Engineer: The target is a DUF3263 domain-containing protein from Actinomycetes, possibly just one domain of it: MDALFNRWAPRDYLDIDAILASGRYTREQLLTIAAEHNPGFDRGMFAESLFYLRRIPDRDFTPYEVTTDAVAAMRLRFADWEQQLTN

The starting binder is a nanobody: EVQLVESGGGLVQPGGSLRLSCAASGFTFGNHFMSWVRQAPGKGLEWIGRISLREVPKYNPSLKSLVTISRDNSKNTLYLQMNSLRAEDTATYYCARMAFDGSPFGPAKMTHDYWGQGTTVTVSS

A model of the two together, with the target as the first chain:
């Protein structure tokens, strides 16, 4: 499975989206925490992982019992985050 | 089966330019970072640079002014443009696929998991 060589799994996106939806952390707070805990963390590489969501088809989210509408909304949020990191 | 086939090598005069190509097959090209590496005769491997899924290159600082890496995902092809070539740029040039295994918020971990056979560039009068 080629996708496993460059990426987060569908669950990783759902988990991160849920963390942000909880309101406990902002996007920047999560990135700051990651950088503090992991010296090899790189914002540019993180942006590549956000971009990768575009390559994960809706059907890969089916095992997690999320609606197509929920996945579509999540895709927009991650696309916004990616754009924020790259401008 | 993963295959990477480099082409475009040959003899070029000092000061000249050359564009190398790498044709990829057997995997989803657009899901992988890709890399160029070279090996001069009798020397070790020298990393030239890589290009991301978002087509963002990163270069070996010592070569940055001489090279441009690009990709065309619709043609499954990686490119290396080299300018102002010198005798010291004589080498076999390899295309390599990179594997990125980063967990969310973890350190970026990248290795080269498949290599082409190389194309030889000779810079000589």
């Amino acid at each position: 499975m080629d996708a496993l060589f460059n990426r987060w799994a569908p669950r990783d996106y759902l988990d991160i989206d849920a963390i942000l939806a909880s309101g406990r952390y902002t996007r920047e707070q999560l990135l700051t925490i990651a950088a503090e805990h992991n010296p090899g963390f790189d914002r540019g590489m993180f942006a590549e992982s956000l971009f990768y969501l575009r390559r994960i088809p809706d059907r890969d989210f089916t095992p997690y019992e999320v609606t197509t509408d929920a996945v579509a909304a999540m895709r927009l949020r991650f696309a916004d985050w990616e754009q924020q990191l790259t401008n | 089966e993963v295959q990477l086939v480099e082409s475009g090598g040959g003899l070029v005069q000092p000061g000249g330019s050359l564009r190398l190509s790498c044709a990829a097959s057997g995997f989803t090209f657009g899901n992988h970072f890709m890399s160029w590496v070279r090996q001069a005769p009798g020397k070790g491997l020298e990393w030239i640079g890589r290009i991301s899924l978002r087509e963002v290159p990163k270069y070996n600082p010592s070569l940055k002014s001489l090279v441009t890496i690009s990709r065309d995902n619709s043609k499954n092809t990686l490119y290396l443009q080299m300018n102002s070539l010198r005798a010291e740029d004589t080498a076999t040039y390899y295309c390599a696929r990179m594997a990125f295994d980063g967990s969310p918020f973890g350190p970026a971990k990248m290795t080269h998991d498949y290599w082409g056979q190389g194309t030889t560039v000779t810079v000589s009068s």

Where do they meet?

Analyst: With each chain numbered sequentially rather than by antibody convention, the binder's CDR1 and CDR2 lie against the target helix carrying M45, E48, F51, Y52 and R55. CDR3 reaches the target's loop around F5 to W8, a hydrophobic patch of I16, L30, A34 and F46, and the loop at N38 and G40. Every structure and effect on binding here is computed, not measured.

Engineer: Binder S52 hydrogen-bonds to target E48 and rests against it. What does S52Y do?

Analyst: It ranks worse, so serine stays. The mutant has no reliable pose, but a tyrosine ring is probably too bulky for a spot where a small hydroxyl meets the carboxylate.

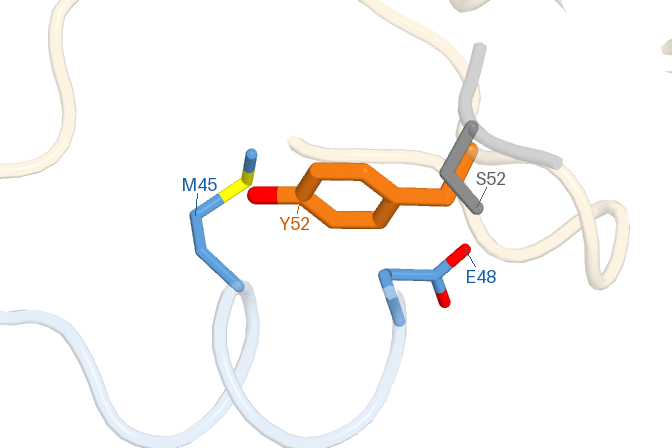
S52Y near target M45 and E48, with the old side chain gray, the new one orange and target residues blue. Dashes in these pictures mark polar contacts in a single prediction; the text counts only contacts that most of the models share.

Engineer: Binder V56 only grazes target E48. What about V56L?

Analyst: The ranking hardly moves, and the edit is left out. Leucine also just brushes E48. Binder R54 adds contacts with target E82 and T86, without evident benefit.

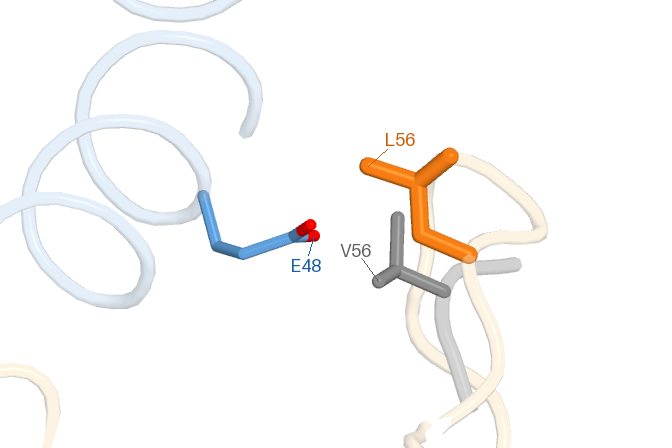
V56L beside target E48.

Engineer: Binder F33 lies against target M45 and E48. Binder R54 forms salt bridges with target E48 and E82 and touches F51 and T86. How does F33Y+R54N fare?

Analyst: The calculation disfavors it, and its placement is uncertain. Neutral asparagine cannot make those salt bridges, a plausible cost, though the tyrosine may contribute too.

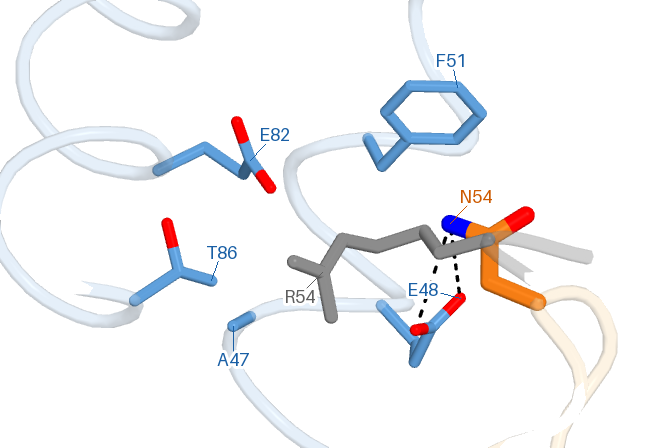
R54N among target E48, F51, E82 and T86.

Engineer: And H32Y+D101Y? Binder H32 touches target F5, and binder D101 pairs with target R7.

Analyst: It ranks about level and is not kept. Y32 still touches F5, while Y101 has no lasting partner. The salt bridge seems dispensable, unless the edits offset each other.

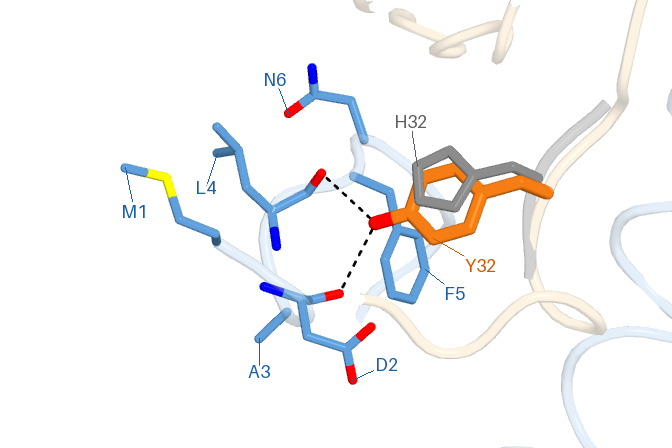
H32Y beside target residues M1 to N6.

Engineer: Binder F100 shares a backbone hydrogen bond with target F5 and touches N6 and M45. Binder P104 sits against target W8, D12 and I16. What comes of F100Y+P104L?

Analyst: There is little predicted change, so the starting design stands. Y100 contacts W8 and M45 without the backbone bond, and L104 adds target S49 to proline's partners. The gains and losses may cancel.

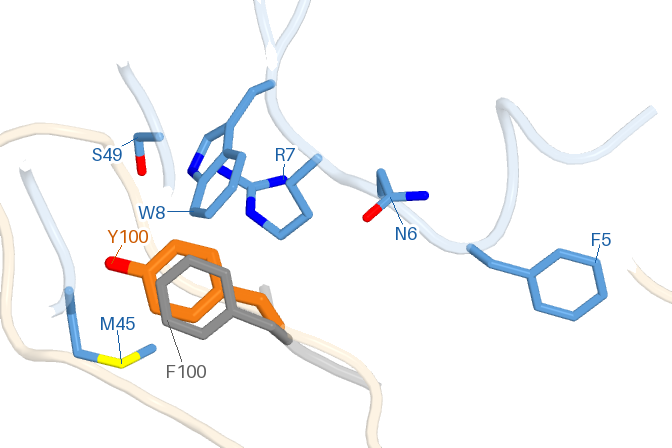
F100Y with target F5 to W8, M45 and S49.

Engineer: What if that same phenylalanine, by target F5, N6 and M45, changes alone in F100V?

Analyst: The mutant ranks higher and becomes the best design so far. Valine touches target W8 and M45, and its backbone bonds to that of R7 instead of F5. Binder N31, R54 and D101 also gain contacts. A smaller side chain probably lets the target loop settle more comfortably against CDR3.

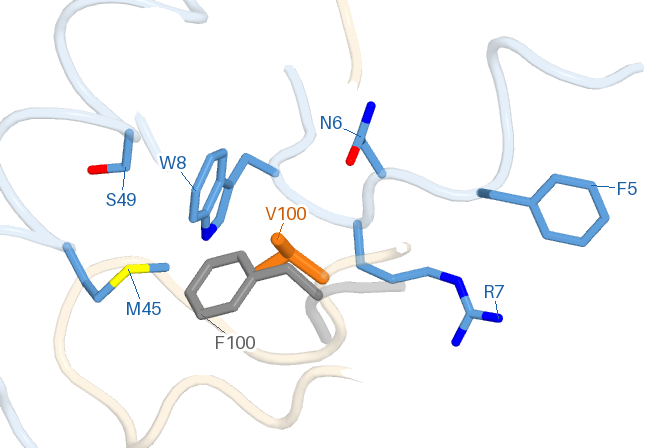
F100V with target F5 to W8, M45 and S49.

Engineer: Binder D101 now both leans on target R7 and pairs with its charge, while binder S103 skims target W8 and D12. What about D101E+S103R?

Analyst: The pair is predicted to stabilize the complex, and both edits carry forward. R103 forms a salt bridge with D12, E101 leaves R7 and only brushes target F5, and binder A99 settles onto F5. The new charge pair may be better placed than the old, but neither edit is isolated.

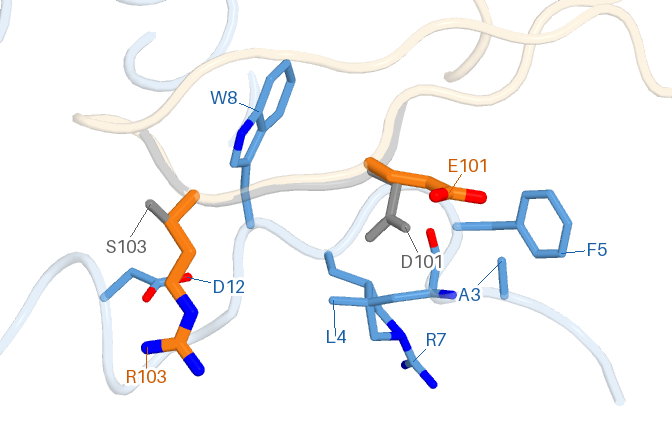
D101E+S103R near target F5, R7, W8 and D12.

Engineer: Binder F105 nestles among target I16, L30, A34, F41 and F46, and binder P107 rests on target N38 and G40. How does F105Y+P107N rank?

Analyst: Far lower. Y105 keeps a backbone bond to N38 but retains only I16 of its hydrophobic partners, and N107 hydrogen-bonds to the G40 backbone. The oily patch probably resists burying a hydroxyl, and losing proline may loosen the loop.

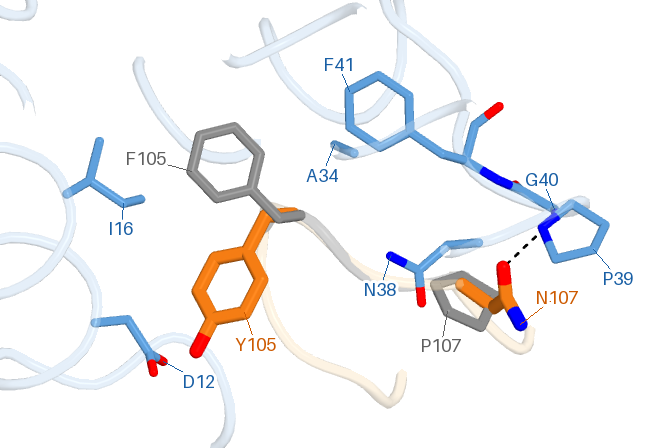
F105Y+P107N with target I16, A34 and N38 to F41.

Engineer: Consider F33K+P104T. Binder F33 covers target M45 and E48, and binder P104 now touches target W8, D12, I16, F46 and S49.

Analyst: It is strongly disfavored, and no dependable pose emerges. Both edits put polar groups against partly hydrophobic surfaces, which could outweigh any attraction between lysine and E48.

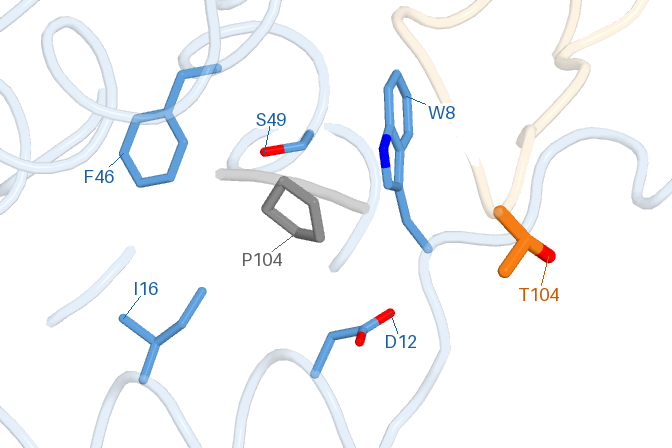
P104T laid onto the earlier design's pose, with target W8, D12, I16, F46 and S49.

Engineer: In the best design so far, binder V100 touches target W8 and binder E101 grazes target F5. What does V100F+E101Y do?

Analyst: It is expected to hurt. F100 meets target M45 instead of W8, Y101 touches target N6, and binder P104 loses target F46 and S49. Phenylalanine may displace CDR3, consistent with the earlier preference for valine, although tyrosine's share is unknown.

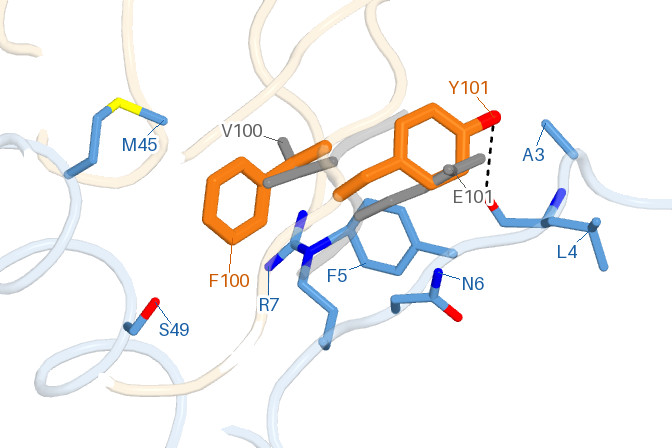
V100F+E101Y near target F5, N6, R7 and M45.

Engineer: And V100H+F105L, changing the valine on target W8 and the phenylalanine in the hydrophobic patch?

Analyst: The calculation favors it, making this the best design so far. H100 touches target N6 and W8, hydrogen-bonds to N6 and makes a backbone bond with R7. L105 keeps all of phenylalanine's partners except target F41, and binder N31 gains a backbone bond to N6. Histidine plausibly suits the partly polar loop while leucine satisfies the patch, but the credit cannot be divided.

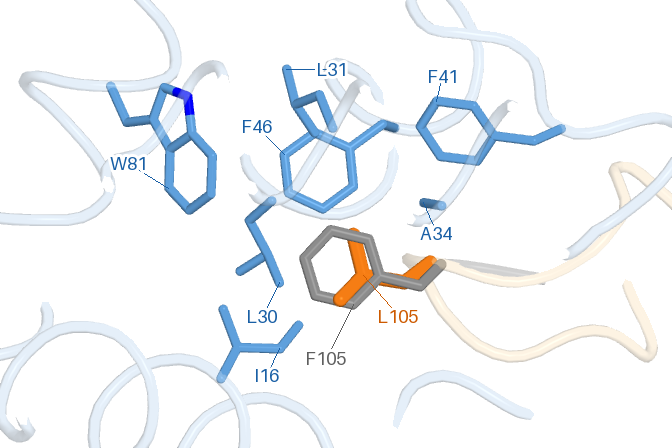
F105L among target I16, L30, A34, F41 and F46.

Engineer: With binder H100 on that loop, binder R103 now lies near the like-charged target R7. What happens with H100F+R103S?

Analyst: It ranks much worse. F100 touches target N6, R7 and W8 but makes neither hydrogen bond, binder G102 loses its backbone bond to W8, and S103 scarcely reaches the target. Losing those bonds may outweigh any relief from charge repulsion.

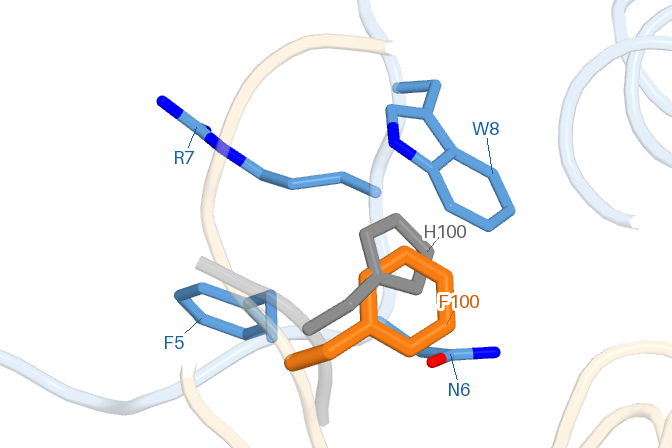
H100F against target F5, N6, R7 and W8.

Engineer: Binder G102 has that bond to target W8, and binder G106 skims target N38 and F41. What about G102S+G106E?

Analyst: It is predicted to destabilize the complex greatly. The S102 backbone bonds to target N6 instead, binder N31 loses its own bond to N6, and E106 remains peripheral. Glycine may permit a turn that serine strains, or the added charge may be unwelcome.

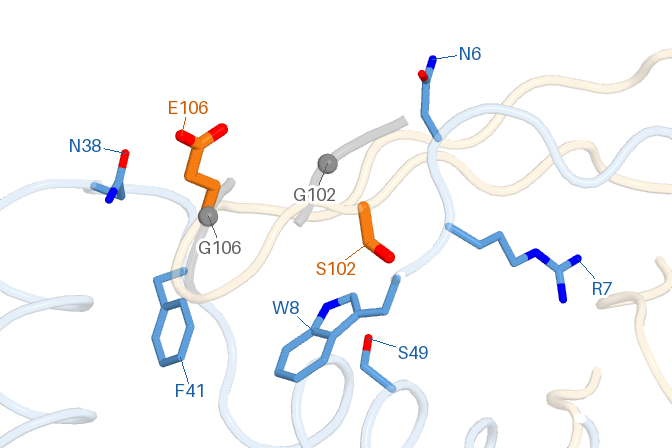
G102S+G106E with target N6, W8, N38 and F41.

Engineer: How does F33L alone fare, replacing the binder's ring on target M45 and E48?

Analyst: It ranks about the same, and F33 stays. Leucine keeps M45 but not E48, and binder R54 loses target E82 and T86. Hydrophobic cover for M45 may matter more than aromaticity.

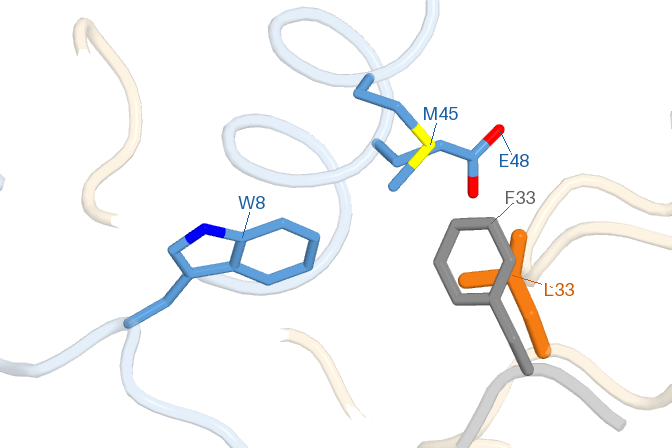
F33L near target W8, M45 and E48.

Engineer: Binder S52 hydrogen-bonds to target E48, and binder A99 rests on target F5. What does S52R+A99V give?

Analyst: A far lower rank. R52 makes a salt bridge with E48, but binder R54 loses its backbone bond and packing there, and V99 only grazes target L4, F5 and R7. The larger side chains probably disturb a close fit, which one new charge pair cannot repay.

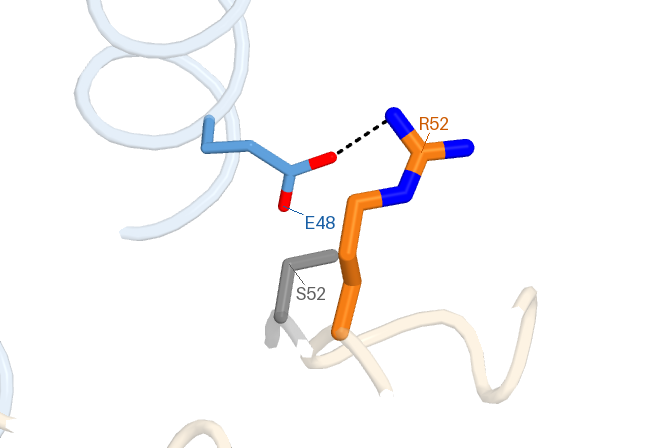
S52R beside target E48.

Engineer: Binder G30 bonds through its backbone to target R55. What if it changes along with the serine at target E48, in G30E+S52R?

Analyst: That is heavily disfavored, with no trustworthy pose to inspect. Both new charges look complementary to the target, yet every mutant so far that enlarges binder S52 ranks lower, suggesting crowding. The effect of G30E itself is unresolved.

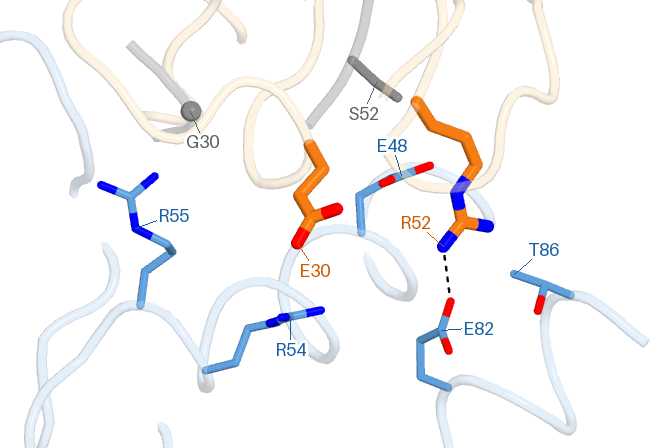
G30E+S52R with the target's E48, R54, R55, E82 and T86.

Engineer: What about A99G+P107S, where the binder's alanine touches target F5 and its proline touches target N38 and G40?

Analyst: It is expected to hurt substantially. G99 has no stable contact, S107 keeps only G40, and the pose shifts, with binder H100 losing its hold on target R7 and W8. Both edits add flexibility, which may leave CDR3 less well shaped.

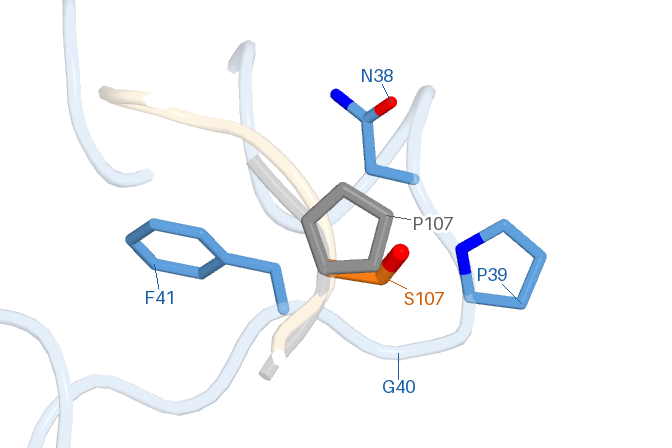
P107S beside target N38 to F41.

Engineer: Binder R54 bridges target E48 and E82, while binder R97 hardly reaches target F5. How does R54D+R97Y rank?

Analyst: Far worse, and the binder cannot be placed with confidence. Aspartate would face two acidic residues, so repulsion is a likely cause, though R97Y could also disturb the base of CDR3.

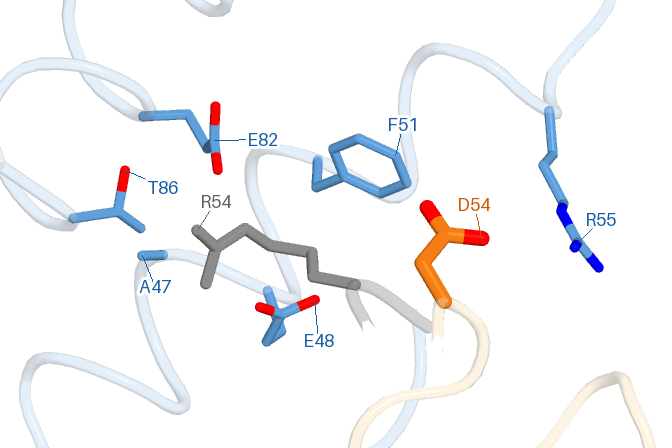
R54D among target E48, F51, R55, E82 and T86.

Engineer: And R50M+G106F? Binder R50 brushes target M45, and binder G106 brushes target N38 and F41.

Analyst: The calculation sees little difference, so neither is kept. M50 has no persistent contact and F106 lies on N38, while binder H100, G102 and A108 lose backbone bonds. Added packing may balance those losses, and position 106 apparently can accept bulk.

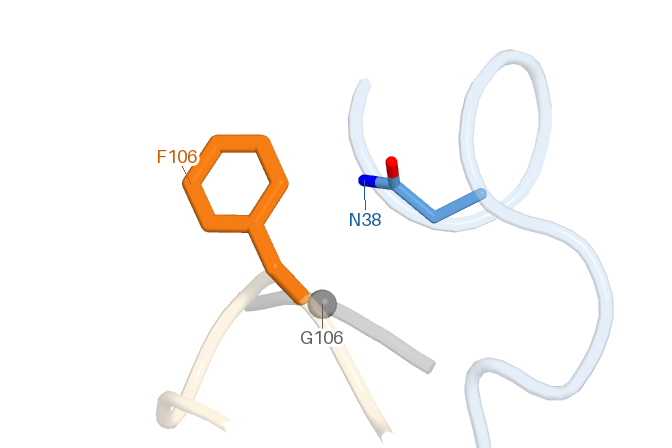
G106F beside target N38.

Engineer: Which design ranks highest overall?

Analyst: The one carrying F100H+D101E+S103R+F105L relative to the start. It ranks far above the starting design, and its predicted interface is moderately confident.

Its sequence is: EVQLVESGGGLVQPGGSLRLSCAASGFTFGNHFMSWVRQAPGKGLEWIGRISLREVPKYNPSLKSLVTISRDNSKNTLYLQMNSLRAEDTATYYCARMAHEGRPLGPAKMTHDYWGQGTTVTVSS

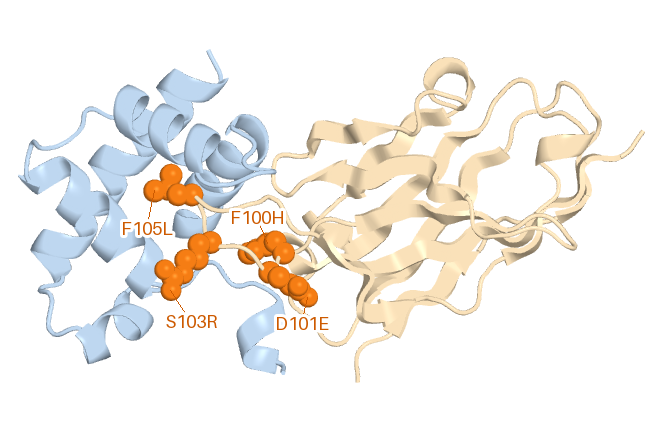
The whole final complex, with the target pale blue, the binder pale orange and side chains that differ from the start as orange spheres.

Engineer: What does this target want from a binder?

Analyst: Around target E48 and E82, the predictions favor a small hydrogen-bonding serine at binder position 52 and arginine at 54. They also favor a hydrophobic residue at binder 33 over target M45, where phenylalanine and leucine rank alike.

In CDR3, they favor valine or histidine over phenylalanine at 100, facing the target's N6 to W8 loop, and a nonpolar side chain such as leucine at 105 in the hydrophobic patch. Arginine at 103 accompanies higher ranks, although its salt bridge does not persist. Binder A99, G102, P104 and P107 are sensible to retain, while 56 and 101 appear more forgiving.

The predictions argue against bulk at binder 52, removing the positive charge at 54, adding polarity at 105 and loosening CDR3. Much of that rests on paired edits, so the clearest single-position preferences are serine over tyrosine at 52 and valine over phenylalanine at 100.